# Editing a minibinder against a STAS domain protein

The target was a STAS domain-containing protein from Alphaproteobacteria.

Target sequence: MDYRIDNNGGKATVVFTGDITFSENVSFRQLLKDISDQSVEVCNFDLSSVDMVDSAGLGMFLIAREQSETAGWKLTVSGAQGHVASMLKLTKLSDLLDA

Starting binder: MTVTEKLEEILTFANEMIGITEWYQRQGDSKEVREIKKGLLKTRKKIEKNLAAGKEDAKAKRKAEKIANSVVYLGHRLAKIFLA

Folding the sequences together gives this model.
């Protein structure tokens, strides 16, 4: 899993590439720390280049939403397709898909 | 998406999470990991029972949604452990 953060005045986009799976948990933990350090107001997870998300990956997105709620920033998700979009709907993350 | 298709996806989700709890148990004993695994095993039994019934009516759809919510809740608890 690779990511880059494009922060534009507190409005950030995280562009993911590759798979978001349990083996990526260390990289995802670093991502959440990086977002926290930037003090964003809104952060969009761009999943358009993500091939697969497993159940651990969805769990990690639930933690990201919890952190956004605790820290007071807004999480949105865009670009999810096929199986990834279906998995987001199963986890009640579908309300984030409007970005 | 049919009830069967939804339950099969939820079953895959549950089995992946059970595997993660077993990986953690090999690292050491944890009451919270044991409780999450117990909940996942119980929920897996519910999934298997509803797959065997093969029903696609409105009641079966509501049951599948409730089961999905339980798996997601347990997955969320487990993710708090591995992202800590």
């Amino acid at each position: 899993m690779d990511y880059r953060i494009d922060n534009n005045g507190g409005k950030a986009t995280v562009v993911f590439t590759g798979d978001i799976t349990f083996s990526e948990n260390v990289s995802f933990r670093q991502l959440l720390k990086d977002i926290s350090d930037q003090s964003v107001e809104v952060c969009n997870f761009d999943l358009s280049s993500v091939d697969m998300v497993d159940s651990a990956g969805l769990g990690m997105f639930l933690i990201a939403r919890e952190q956004s709620e605790t820290a007071g920033w807004k999480l949105t998700v865009s670009g999810a397709q096929g199986h990834v979009a279906s998995m987001l709907k199963l986890t009640k993350l579908s309300d984030l898909l409007d970005a | 998406m049919t009830v069967t298709e939804k339950l099969e996806e939820i079953l895959t989700f549950a089995n992946e999470m059970i595997g993660i709890t077993e990986w953690y148990q090999r690292q050491g004993d944890s009451k919270e990991v044991r409780e999450i695994k117990k909940g996942l095993l119980k929920t897996r039994k519910k999934i298997e029972k509803n797959l065997a019934a093969g029903k696609e009516d409105a009641k079966a759809k509501r049951k599948a949604e409730k089961i999905a919510n339980s798996v997601v809740y347990l997955g969320h608890r487990l993710a708090k452990i591995f992202l800590a």

All structures and binding changes described here came from a computational model, and none was measured.

## Trial 1: E16R

Glu16, on the binder's first helix, hydrogen-bonded to the backbone and side chain of target Ser55 while lying near the like charge of target Asp54. Per the model, E16R probably impaired recognition of the target. The arginine could not be placed reliably, which suggested that the Ser55 bonds were worth more than a possible charge pair with Asp54.

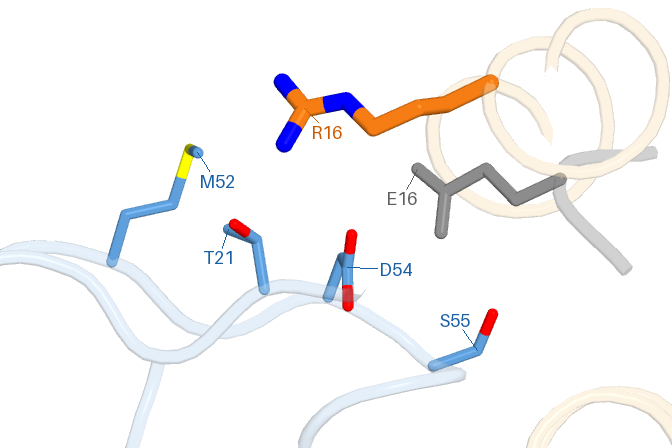
E16R near target Asp54 and Ser55, with the old side chain gray, the new one orange and target residues blue. Throughout, dashed lines are the polar contacts of just the one model drawn; the text goes by what most predictions agree on, which may be fewer bonds.

## Trial 2: A68I

Ala68, on the binder's third helix, had no consistent contact with the target. Applied to the parent sequence, A68I strongly favored predicted binding and was carried forward. The isoleucine reached target Leu90, probably covering hydrophobic surface that alanine was too short to bury. Binder Glu9 also gained a hydrogen bond to target His83.

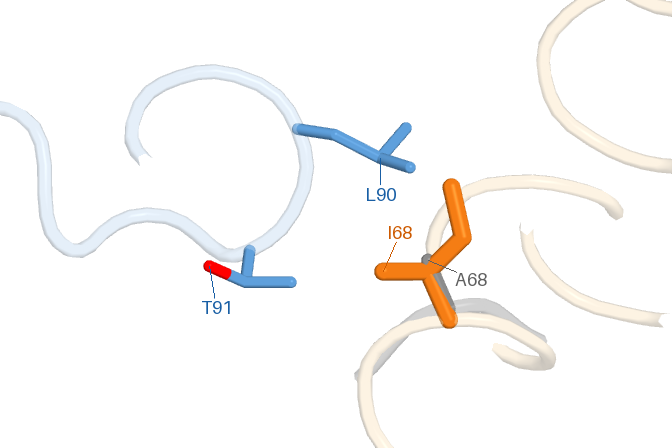
A68I with target Leu90 and Thr91.

## Trial 3: F82I

Near the end of the third helix, binder Phe82 lay against target Phe22, Asn25, Ala56 and Met60, with a backbone hydrogen bond to Arg29. F82I was predicted to leave binding about unchanged, and the parent sequence stood. Isoleucine kept Phe22, Asn25 and the backbone bond but gave up Ala56 and Met60, so a smaller hydrophobic residue apparently sufficed.

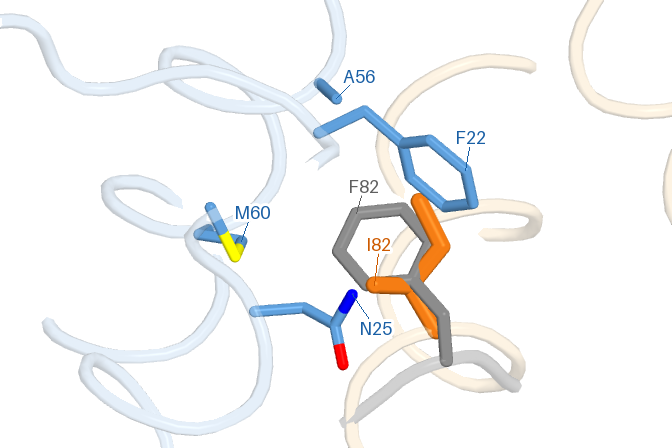
F82I among target Phe22, Asn25, Ala56 and Met60.

## Trial 4: F13R

Binder Phe13, on the first helix, rested against target Ser55, Leu58 and Met87. The F13R variant was modelled as a much weaker binder than the parent sequence. The arginine had no well-defined position, and the likely cost was putting a charge on a largely nonpolar patch.

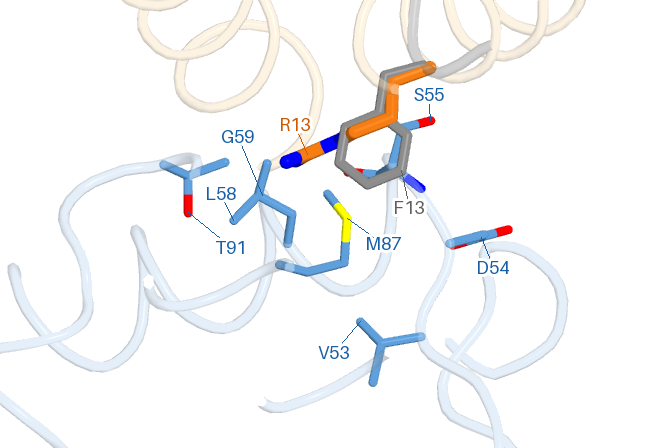
The F13R variant laid onto the earlier design's pose, with target Ser55, Leu58 and Met87.

## Trial 5: F82R

This edit put arginine in place of the binder ring that spanned target Phe22, Asn25, Ala56 and Met60. Per the model, F82R probably impaired recognition severely. Arg82 held only Phe22, and the backbone bond to Arg29 disappeared. Binder Glu16, Tyr24 and His76 also lost packing against target Ser55, Phe22 and Ile63, respectively, as though the charge had unsettled the wider interface.

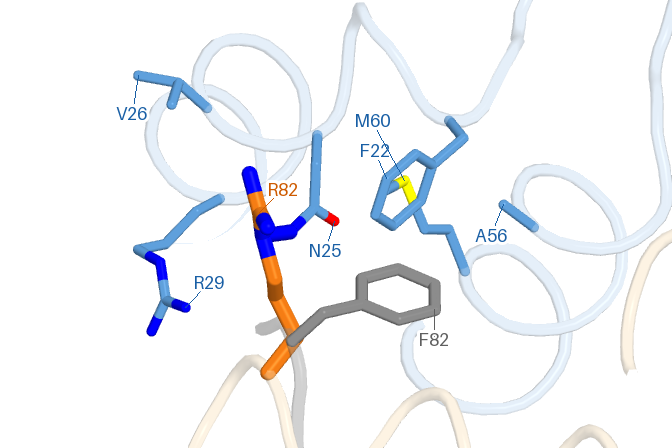
F82R with target Phe22, Asn25, Arg29, Ala56 and Met60.

## Trial 6: K6F

Early in the first helix, binder Lys6 leaned on target Leu90. Applied to the parent sequence, K6F strongly disfavored computed binding. The phenylalanine still touched Leu90, and binder His76 gained a hydrogen bond to target Glu66, so the contacts did not explain the loss.

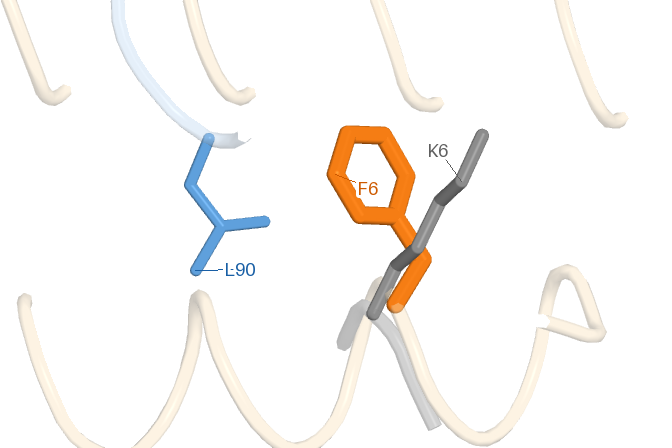
K6F beside target Leu90.

## Trial 7: A79L

Binder Ala79, on the third helix, sat against target Gly59 and Ile63. A79L was predicted to make a far poorer binder than the parent sequence. The leucine touched target Phe22, Ala56 and Gly59 but left Ile63. Although binder Met17 gained target Ala56, binder Tyr24 came off Phe22, and binder Phe82 lost target Asn25 and Ala56. A glycine lets helices approach closely, and leucine was probably too bulky for that gap.

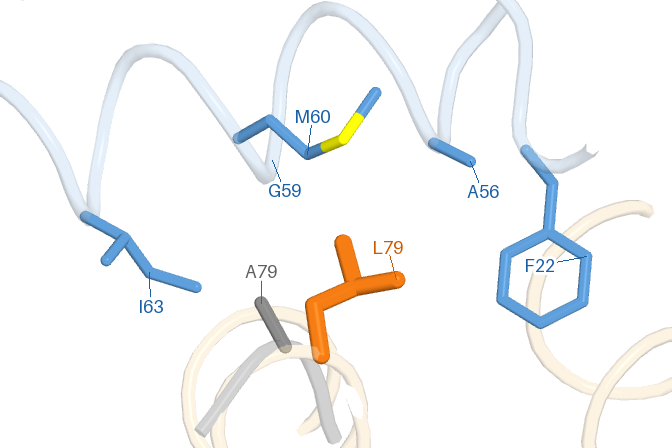
A79L with target Phe22, Ala56, Gly59 and Ile63.

## Trial 8: I68M

Binder Ile68, introduced in trial 2, contacted target Leu90. Built from the parent sequence, the I68M variant was by far the weaker binder in the prediction. Methionine also reached Leu90, so the contacts alone gave no reason. Possibly the branched, less flexible isoleucine fitted this spot more snugly.

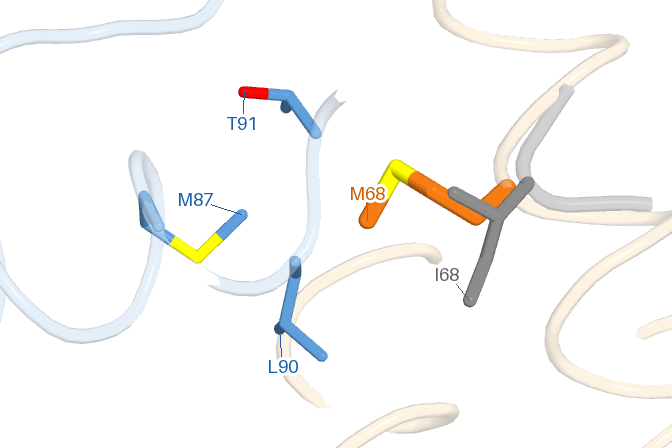
I68M near target Met87, Leu90 and Thr91.

## Trial 9: E9K

On the first helix, binder Glu9 hydrogen-bonded to target His83 and lay along Leu90. Per the model, E9K probably left recognition intact, and the edit was not kept. Lysine preserved the Leu90 contact without the hydrogen bond, suggesting that neither that bond nor the sign of the charge mattered much.

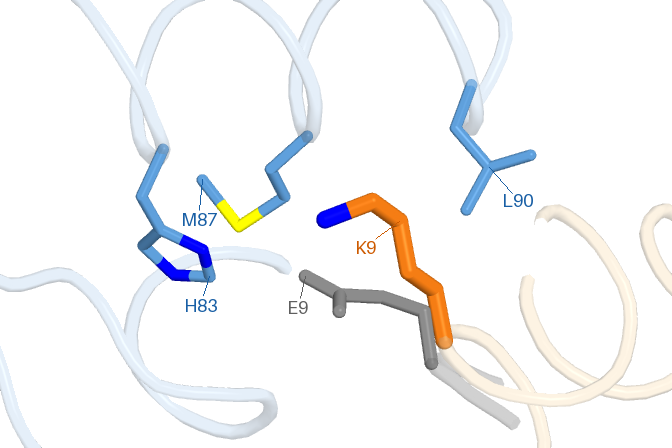
E9K with target His83, Met87 and Leu90.

## Trial 10: G75M

Binder Gly75, within the third helix, only grazed target Gly59. Applied to the parent sequence, G75M strongly favored predicted binding, and it was carried forward alongside A68I. The methionine nestled among target Ser55, Leu58, Gly59, Leu62 and Thr91. Binder Ile10 and Phe13 gained contacts with target Leu90 and Thr91, respectively, while binder Glu9 lost its bond to target His83. Methionine most likely filled a hollow in the interface, and replacing glycine may also have steadied the helix.

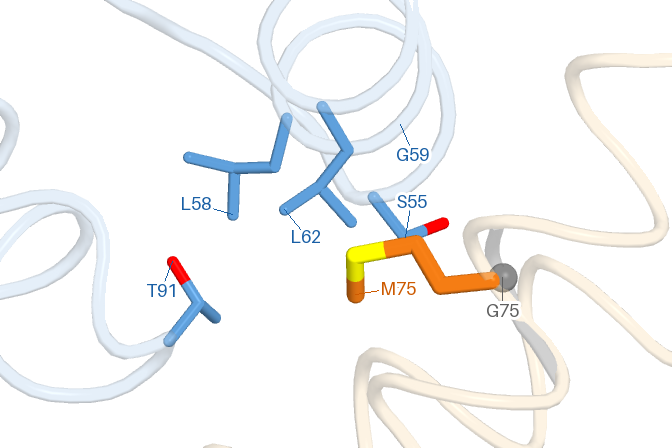
G75M among target Ser55, Leu58, Gly59, Leu62 and Thr91.

## Trial 11: F82R

With Met75 in place, binder Phe82 still covered target Phe22, Asn25, Ala56 and Met60. Against this parent sequence, F82R was predicted to give a poorer binder. Arginine touched Phe22 and Asn25, hydrogen-bonding to Asn25 and the Phe22 backbone, but lost Ala56 and Met60. Binder Ala84 also lost its backbone bond to target Arg29. The new polar bonds may have made the penalty milder than in trial 5, but apparently could not replace a hydrophobic side chain.

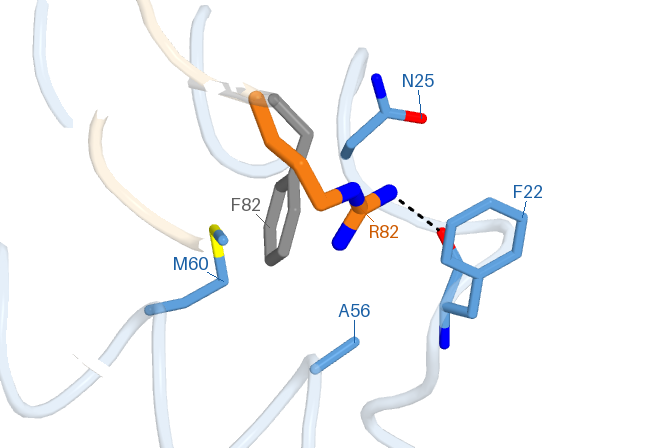
F82R beside target Phe22, Asn25, Ala56 and Met60.

## Trial 12: F82I

Isoleucine next replaced binder Phe82 at the same patch of target Phe22, Asn25, Ala56 and Met60. The F82I variant was modelled as neither appreciably stronger nor weaker, and phenylalanine stayed. Isoleucine kept all those neighbors except Met60. As in trial 3, nonpolar character seemed to matter more than an aromatic ring.

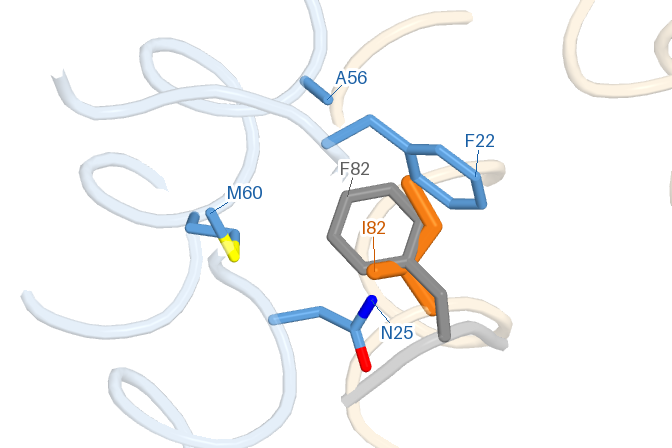
F82I with target Phe22, Asn25, Ala56 and Met60.

## Trial 13: E9Y

In the parent sequence, binder Glu9 now rested on target Met87 and Leu90. Per the model, E9Y probably left recognition much as it was, and the edit was not adopted. Tyrosine kept both contacts and added target His83. With glutamate, lysine and tyrosine all tolerated, this position appeared to make few chemical demands.

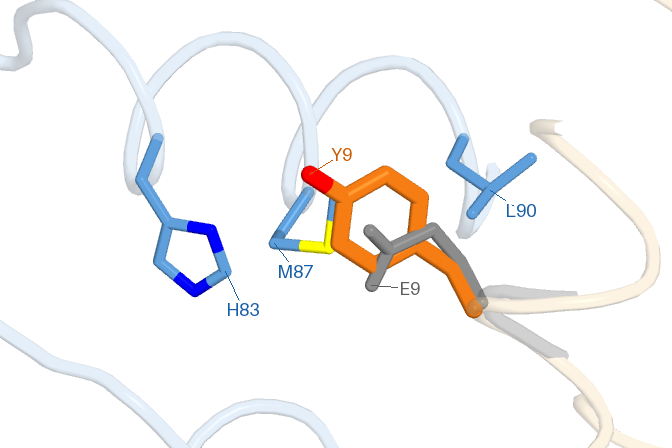
E9Y near target His83, Met87 and Leu90.

## Trial 14: A79L

Binder Ala79 still faced target Gly59 and Ile63, now one helical turn from binder Met75. Applied to this parent sequence, A79L strongly disfavored predicted binding. Leucine met target Ala56, Gly59 and Met60 and again lost Ile63, while Met75 came away from target Gly59 and Thr91. In both backgrounds, the added bulk seemed to win contacts by displacing its neighbors.

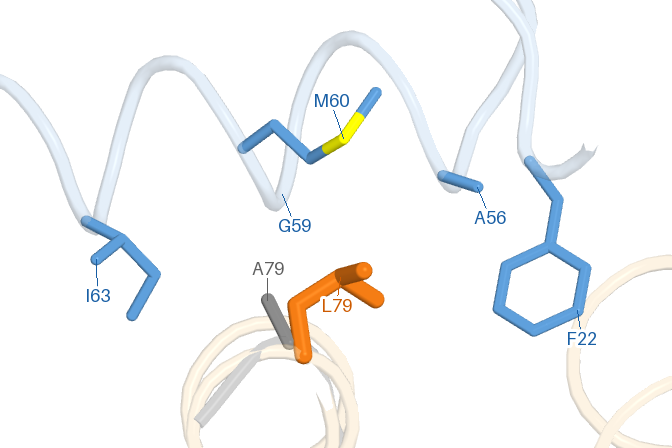
A79L among target Ala56, Gly59, Met60 and Ile63.

## Trial 15: L83M

At the tip of the third helix, binder Leu83 sat among target Asn25, Phe28, Arg29, Met60 and Ile63, with a backbone hydrogen bond to Arg29. L83M was predicted to leave binding essentially unchanged, and leucine was retained. Methionine lost Asn25 and the backbone bond but kept the remaining packing, which was probably the part that counted.

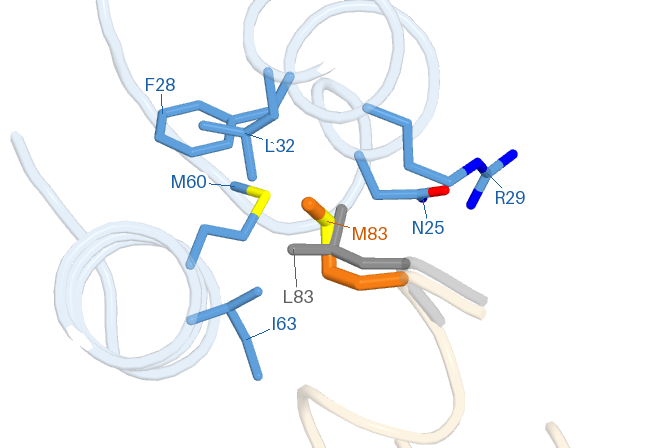
L83M with target Asn25, Phe28, Arg29, Met60 and Ile63.

## Trial 16: L83K

Lysine then replaced binder Leu83 in the pocket lined by target Asn25, Phe28, Arg29, Met60 and Ile63. The L83K variant was computed to be much the weaker binder. Lysine merely brushed Arg29 and Ile63. Its charge was probably unwelcome both among the hydrophobic side chains and beside the positive Arg29.

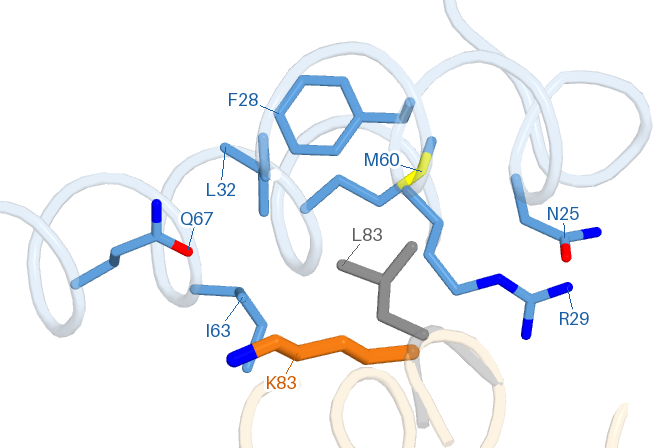
L83K near target Phe28, Arg29, Met60 and Ile63.

## Trial 17: F13I

Binder Phe13 touched target Ser55, Leu58, Met87 and Thr91 in the parent sequence. Per the model, F13I probably left recognition intact, and the edit was not taken forward. Isoleucine retained only Ser55, and binder Met75 lost target Ser55 and Thr91. Binder Glu9 and His76 gained hydrogen bonds to target His83 and Glu66, respectively. These may have compensated, though the contacts did not clearly explain why the lost packing cost so little.

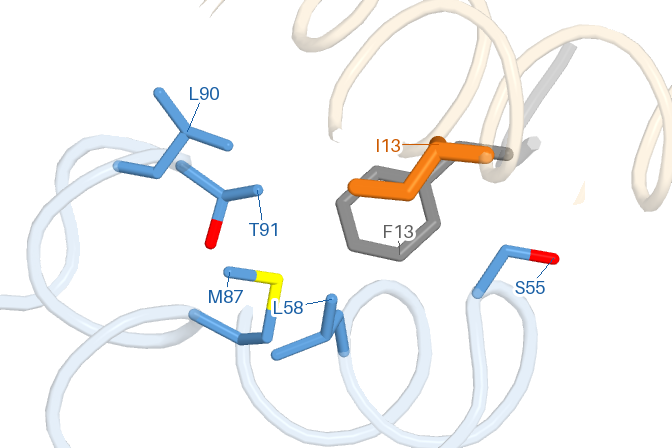
F13I with target Ser55, Leu58, Met87 and Thr91.

## The final design and what the target wants

The best design was the trial 10 variant, which carried A68I and G75M. It was predicted to bind far better than the start, and its interface was modelled with confidence.

Final binder: MTVTEKLEEILTFANEMIGITEWYQRQGDSKEVREIKKGLLKTRKKIEKNLAAGKEDAKAKRKAEKIINSVVYLMHRLAKIFLA

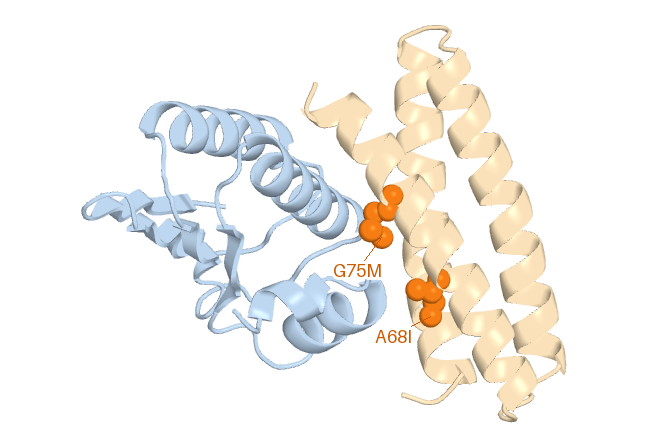
The whole final complex, with the target pale blue, the binder pale orange and the side chains that differ from the start as orange spheres.

The predictions favored a closely fitted hydrophobic face on the binder's first and third helices. Both gains came from enlarging small residues that had made little contact: Ile68 reached target Leu90, and Met75 settled beside target Leu58, Gly59 and Leu62. Shape appeared to count at binder position 68, where isoleucine far outperformed alanine and methionine. Binder positions 13 and 82 accepted phenylalanine or isoleucine, and position 83 leucine or methionine. Binder Ile20, Trp23 and Tyr24 gathered around target Phe22, and binder Glu65 and Lys80 formed salt bridges with target Lys92 and Glu66, respectively, but none of these was edited.

The predictions also favored keeping the binder's small Ala79 opposite target Gly59, its Glu16 bonded to target Ser55, and its Lys6 against target Leu90, while position 9 tolerated each residue tried. The binder edits they argued against were a positive charge at 13, 16, 82 or 83, phenylalanine at 6, and the bulk of leucine at 79.